Edits to a nanobody designed against a response regulatory domain

The target was a response regulatory domain-containing protein from unclassified bacteria.

Target sequence: MSKIKVMFSSRPKLLSDIIRNMIERQSDMIVVGEVIDPIELIFALRDTDVDVVIITPHKANGEPRICGQLLKENPKMRILILTGESESVHIYQSGSRPEKIERPTEQIIIDVIRNHN

Starting nanobody, numbered sequentially along the chain: QVQLVESGGGLVQAGGSLRLSCAASGRTSDIISTGWFRQAQGKEREFVATIIKKSGSTYYTNSVKGRFTISRDDATNTVYLQMNSLKPEDTAIYYCAAEVFYHFGGYNLPENYNYWGQGTQVTVSS

The predicted pose of the binder on its target:
């Protein structure tokens, strides 16, 4: 069974490092790359197969518009936005309203990445 | 783990042609791009060409544009470098390299390539 391919926005670095370490401990997941600015994901996803993108926003603005474009071009992909020192997770995927989970545990984040429905 | 094996090097007269092969094995599904680098005696390793697996996009250093063509055979996990109109300045050890971790804009940087072959010598005589 192939591993779940995860890509990060790597700003801010501290939060992204925490999430990266959590993902790398999972035997069914692999980190396939990073970008600094979420706008770079437009190009990265054309060159790389990715199942889940995790964005740790530098700013709150702009992320919803880029999510729409990313999902339009990558309709099977999921986008997780981790805000405010991981106080919430916003989940974006094609054909669904965005979901929000307050104060998710590590296991909840992992379950969302695994798409346990 | 990805293993890369180059072949096809040798001695050729200026103006001649060679085709290098880079056969990949192991976890080849992880490969994002495959590139060729070369190192002439006494010089640093320099970028030659790369091909992106998913998009098929190709990139070349300026000194080889129009003479070298990089291509990929998905069925055999093999990347080729067709080298035409060879010049003595193309003499070098040619290394195949594979990128399995994406970095934006870094296709020509050797530090962004995770796996390397052992190299194959190309010698162009005048």
């Amino acid at each position: 069974m192939s591993k779940i391919k995860v890509m990060f926005s790597s700003r801010p670095k501290l939060l992204s490092d925490i999430i990266r370490n959590m993902i790398e401990r999972q035997s069914d997941m692999i980190v396939v790359g990073e970008v600094i600015d979420p706008i770079e994901l437009i190009f990265a996803l054309r060159d790389t197969d990715v199942d889940v993108v995790i964005i740790t926003p530098h700013k709150a603005n702009g992320e919803p518009r880029i999510c729409g474009q990313l999902l339009k071009e990558n309709p099977k992909m999921r986008i997780l936005i981790l805000t405010g020192e991981s106080e919430s997770v916003h989940i974006y995927q094609s054909g669904s309203r965005p979901e929000k989970i307050e104060r998710p545990t590590e296991q909840i984040i992992i379950d969302v990445i695994r798409n346990h429905n | 783990q990805v293993q890369l094996v180059e072949s096809g090097g040798g001695l050729v007269q200026a103006g001649g042609s060679l085709r290098l092969s880079c056969a990949a094995s192991g976890r080849t599904s992880d490969i994002i791009s495959t590139g060729w680098f070369r190192q002439a005696q006494g010089k640093e390793r320099e970028f030659v060409a790369t091909i992106i697996k998913k998009s098929g996009s190709t990139y070349y250093t300026n000194s080889v544009k129009g003479r070298f063509t990089i291509s990929r055979d998905d069925a055999t996990n093999t990347v080729y470098l067709q080298m035409n109109s060879l010049k003595p300045e193309d003499t070098a050890i040619y290394y195949c390299a594979a990128e399995v971790f994406y970095h934006f804009g870094g296709y020509n940087l050797p530090e962004n390539y995770n796996y390397w072959g052992q190299g194959t010598q190309v010698t162009v005589s005048s």

Nothing was measured in the laboratory: all structures were predicted, and each effect was judged from the modelled interface.

1. The first candidate, T34V/L109P, altered a CDR1 and a CDR3 residue, neither in steady contact with the target. It performed on a par with the starting design in silico and was not kept. The new residues also stayed off the target, although binder Y102 lost its backbone hydrogen bond to target E34.

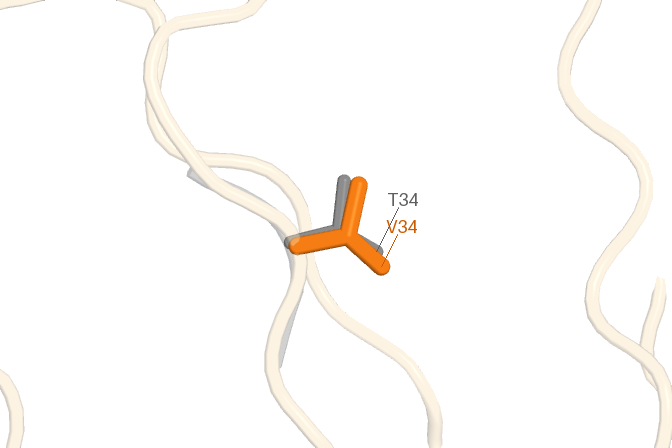
T34V, with no target residue near enough to draw; close-ups show old side chains in gray, new ones in orange and target residues in blue. Dashes in these pictures mark polar contacts in a single prediction; the discussion ignores those that don't recur across predictions.

2. H103R replaced a CDR3 histidine that only grazed target E34. The candidate outperformed the starting design in silico and became the best design so far. R103 formed a salt bridge with E34, and binder Y102 gained contact with target D47. Arginine's greater reach and dependable positive charge probably suited the glutamate.

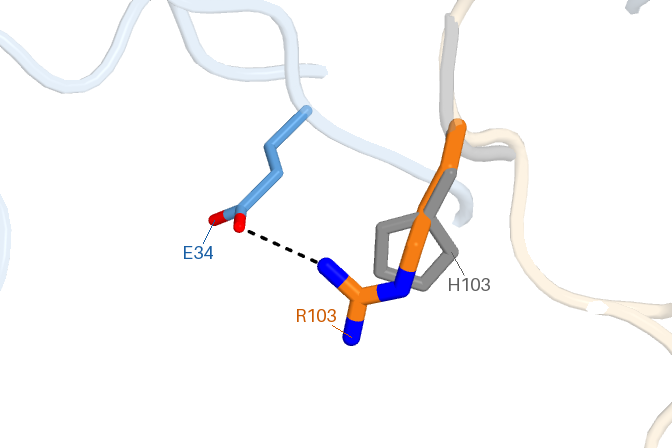
H103R beside target E34.

3. K54L/F104I changed two contact residues. In CDR2, K54 had lain against target residues R46 to D49, hydrogen-bonded to the backbone of L45 and T48, and formed a salt bridge with D49. In CDR3, F104 had rested on target E40 and F43. The pair underperformed in silico and was dropped. L54 touched only D47 and T48, I104 only E40, and binder Y102 left D47. Losing either the lysine's polar bonds or the aromatic contact with F43 could account for the decline.

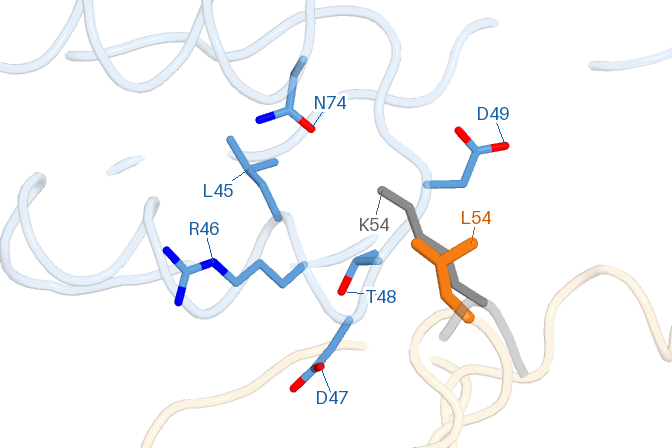
K54L with target residues L45 to D49 and N74.

4. Y102L replaced the CDR3 tyrosine that sat against target M7, V35, A44 and D47 and made backbone hydrogen bonds to V32 and E34. In silico, it underperformed the best design so far by a wide margin. No reliable pose emerged, suggesting that a smaller aliphatic side chain filled this partly hydrophobic site poorly.

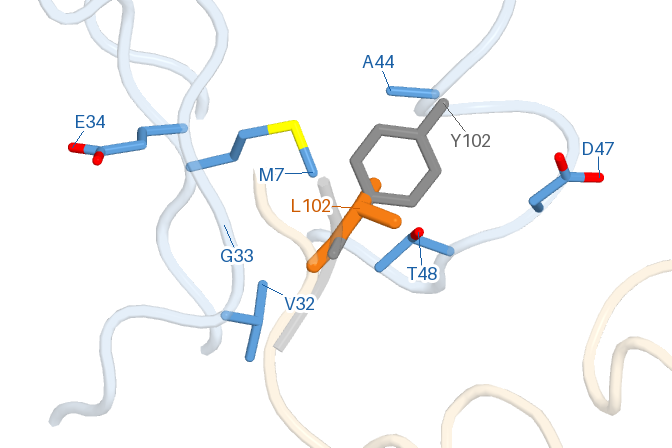
Y102L among target M7, V32 to E34, A44, D47 and T48.

5. S55D put a carboxylate in CDR2, where serine had lightly touched target R46 and D47. The candidate underperformed severely in silico. Its placement on the target was uncertain, but repulsion from D47 was a plausible cause.

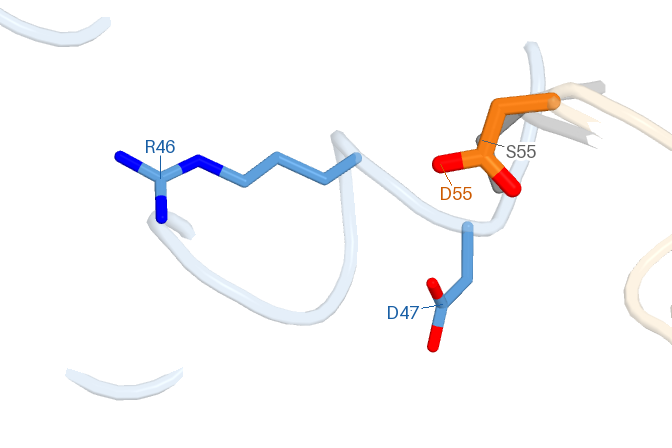
S55D near target R46 and D47.

6. F101L exchanged the CDR3 phenylalanine that lay along target V31, V32, G33 and E34 for leucine. The result greatly underperformed in silico, with no dependable pose. Hydrophobicity alone seemed insufficient, perhaps because a flat ring covers the surface around a glycine better than a branched chain does.

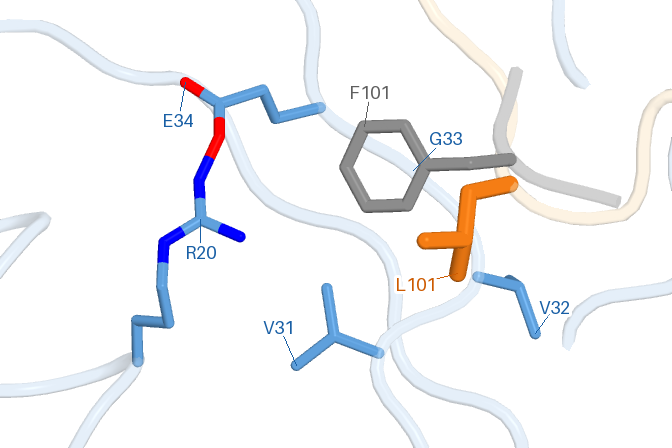
F101L with target R20 and V31 to E34.

7. Y102H put a smaller, more polar ring in place of the tyrosine contacting target M7, V35, A44 and D47. This candidate underperformed heavily in silico and could not be placed with confidence. Histidine probably supplied too little nonpolar surface to substitute for tyrosine.

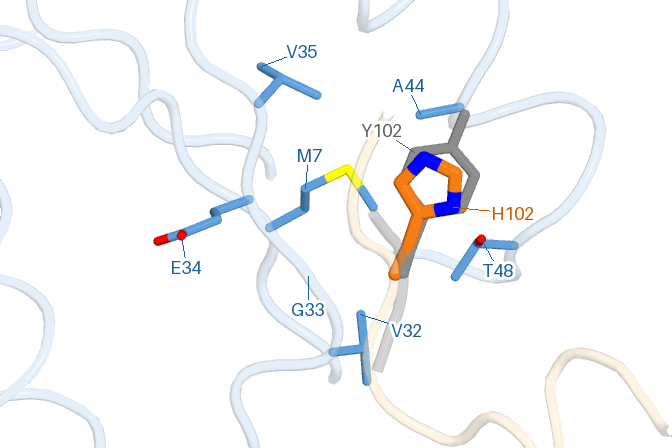
Y102H among target M7, V32 to V35, A44 and T48.

8. K54N/F101K removed the lysine paired with target D49 and the ring covering target V31 to E34. The candidate greatly underperformed in silico, and its pose was unresolved. Asparagine could not supply the salt bridge and lysine had no ring, but the two effects were not separable.

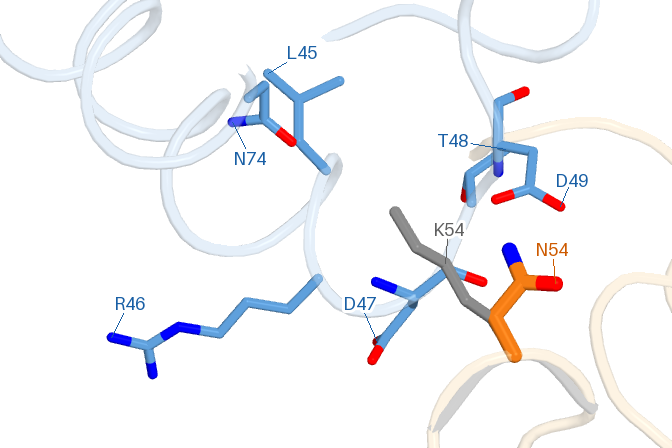
K54N, laid onto the earlier design's pose, with target L45 to D49 and N74.

9. F101M offered a flexible, nonpolar chain in place of the ring on target V31 to E34. It underperformed by a large margin in silico, yielding no trustworthy pose. As with leucine, the result pointed to a need for aromatic shape.

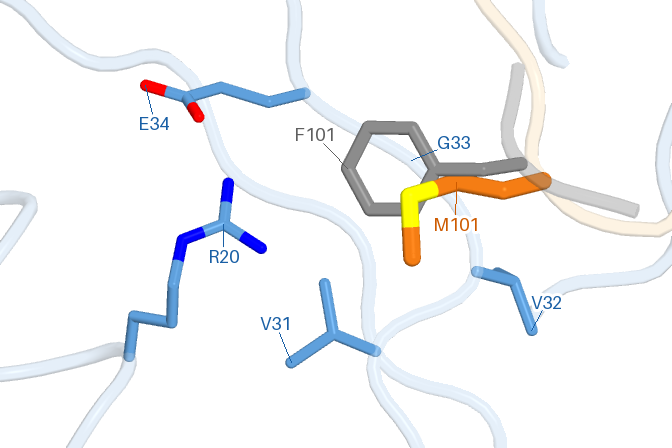
F101M with target R20 and V31 to E34.

10. S55I/Y102L replaced the serine at the edge of target R46 and D47, along with the tyrosine on target M7, V35, A44 and D47. In silico the pair underperformed severely and had no reliable pose. Y102L had done the same alone, so little could be learned about I55.

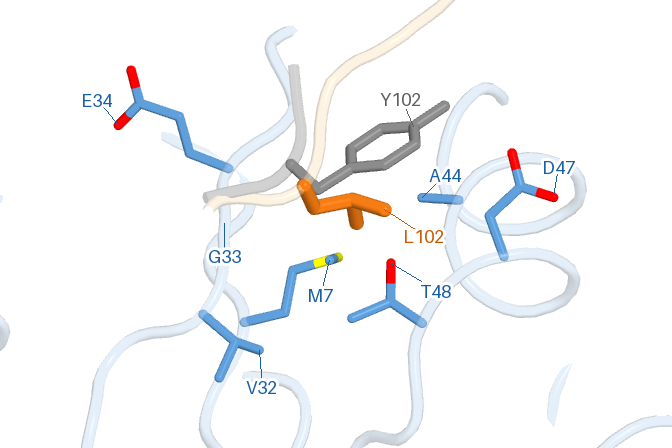
Y102L, laid onto the earlier design's pose, with target M7, V32 to E34, A44, D47 and T48.

11. I52T/Y107F changed a CDR2 isoleucine resting against target D47 and a CDR3 tyrosine with no steady target contact. The candidate underperformed in silico, and the H103R design remained the best so far. The pose was uncertain; reduced packing at position 52 or loss of the hydroxyl at 107 could have been responsible.

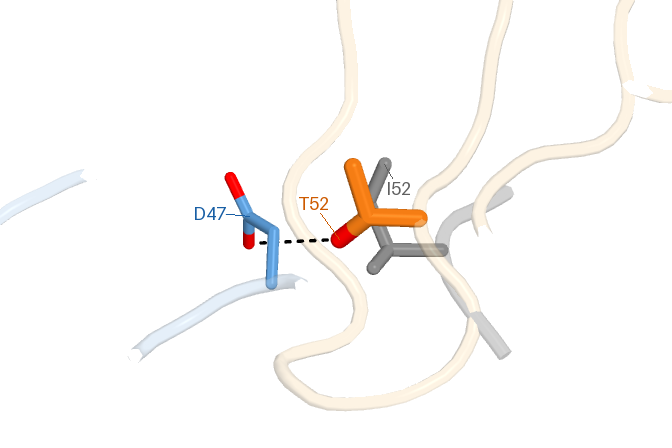
I52T beside target D47.

12. F101N placed a small amide where the phenylalanine had covered target V31 to E34. It underperformed markedly in silico, with a large decline and no settled pose. Like every other replacement here, it lacked the broad ring that this surface appeared to need.

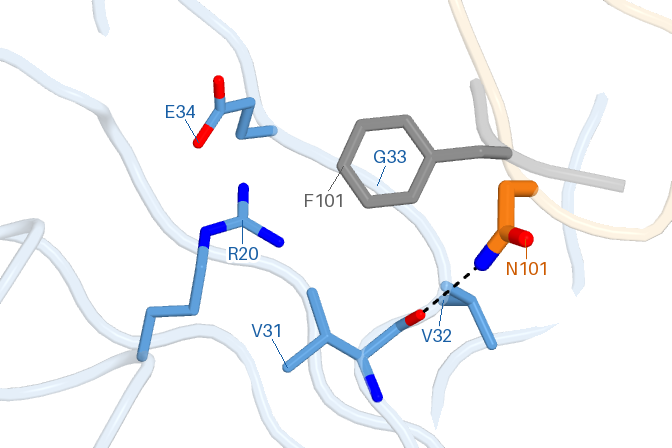
F101N with target R20 and V31 to E34.

13. S57K altered a CDR2 serine that made no lasting contact with the target. The candidate outperformed the best design so far in silico and was carried forward. K57 made no steady contact either, and binder Y102 lost its contact with target D47, so the contacts did not explain the gain. Longer-range attraction to the acidic target surface was one possibility.

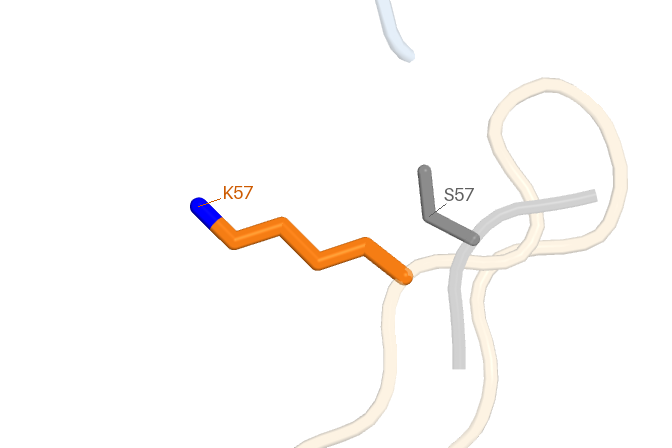
S57K, with no target residue near enough to draw.

14. T58I/G105N changed one residue each in CDR2 and CDR3, neither of which steadily touched the target. Together they outperformed the best design so far in silico, and both were retained. No new contacts accounted for this. An effect on loop conformation was conceivable, but could not be assigned to either edit.

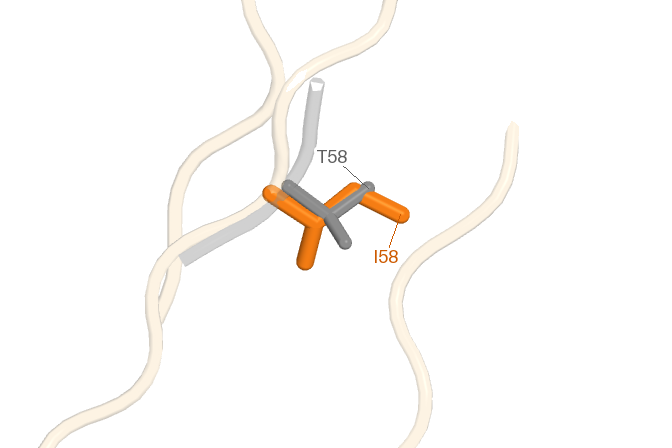
T58I, with no target residue close enough to show.

15. S33A removed the hydroxyl from a CDR1 serine lacking steady target contact. It roughly matched the best design so far in silico and was not adopted. The alanine also stayed clear of the target, consistent with a minor role for the hydroxyl.

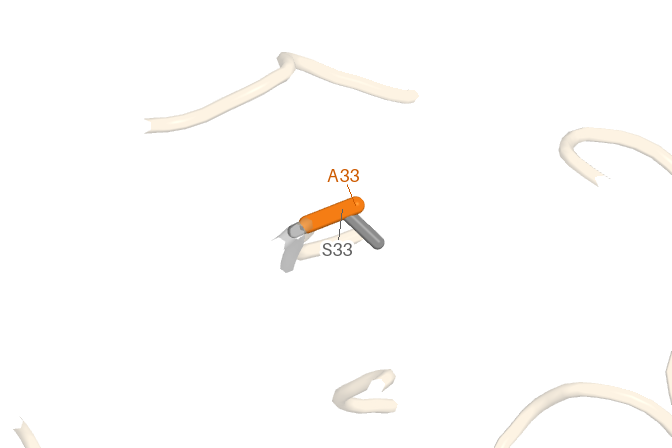
S33A, with no target residue in drawing range.

16. E99L/L109K removed a negative charge and added a positive one in CDR3, at positions without regular target contact. This candidate outperformed the best design so far in silico and took its place. Neither new residue engaged the target, but binder Y107 gained a hydrogen bond to target D47. The edits may have repositioned the loop or improved charge complementarity, though their separate contributions were unknown.

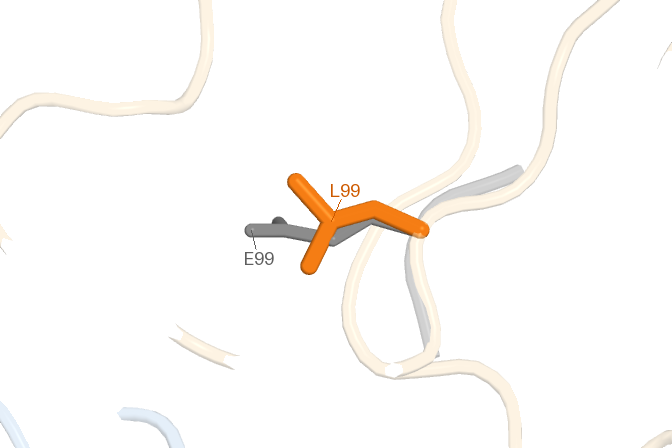
E99L, with no target residue near enough to draw.

17. S55Q/Y102N replaced the serine, by then hydrogen-bonded to target D47, and the tyrosine, again contacting target M7, V35, A44 and D47. The pair underperformed in silico and was discarded. Q55 traded D47 for contact with target R46 and a hydrogen bond to its backbone. N102 kept the backbone bonds to V32 and E34 and added hydrogen bonds to T48 and the A44 backbone, but lost the tyrosine's packing. Binder F101 also lost a contact with target R20. The new polar bonds apparently did not make up for these losses. Unlike earlier Y102 replacements, this one retained a pose, possibly helped by the edits accumulated since.

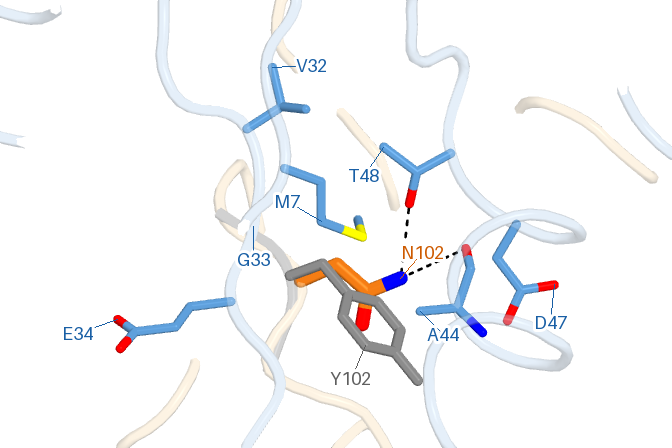
Y102N among target M7, V32 to E34, A44, D47 and T48.

The best design overall was candidate 16, carrying S57K/T58I/E99L/H103R/G105N/L109K. It far outperformed the starting design in silico, and its interface was predicted with confidence.

Final sequence: QVQLVESGGGLVQAGGSLRLSCAASGRTSDIISTGWFRQAQGKEREFVATIIKKSGKIYYTNSVKGRFTISRDDATNTVYLQMNSLKPEDTAIYYCAALVFYRFNGYNKPENYNYWGQGTQVTVSS

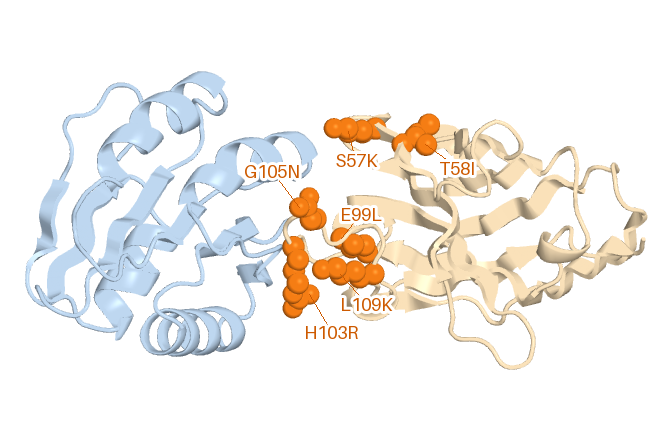
The final complex, with the target pale blue, the binder pale orange and the side chains that differ from the start as orange spheres.

The predictions favored an aromatic core in CDR3. Binder F101 covered target R20 and V31 to E34, while Y102 packed against M7, V35, A44 and D47 and paired its backbone with V32 and E34. No replacement tried at either position held up, whether aliphatic, polar or charged. Binder F104 extended the core onto target E40 and F43, although it was never edited alone.

Around this core, the predictions favored positive charges and hydrogen-bond donors facing the target's acidic residues. Binder R103 paired with target E34 despite lying near the like-charged R20, and binder K54 paired with D49 while bonding to the backbone of L45 and T48. Binder S55 and Y107 hydrogen-bonded to target D47, with I52 packed against it and I32 against T48. The support for K54, I52 and Y107 came from contacts and paired edits only. The clearest things to avoid were giving up F101 or Y102 and placing a negative charge at position 55. Further predicted gains came from residues outside direct contact, often with added positive charge, though their mechanism remained uncertain.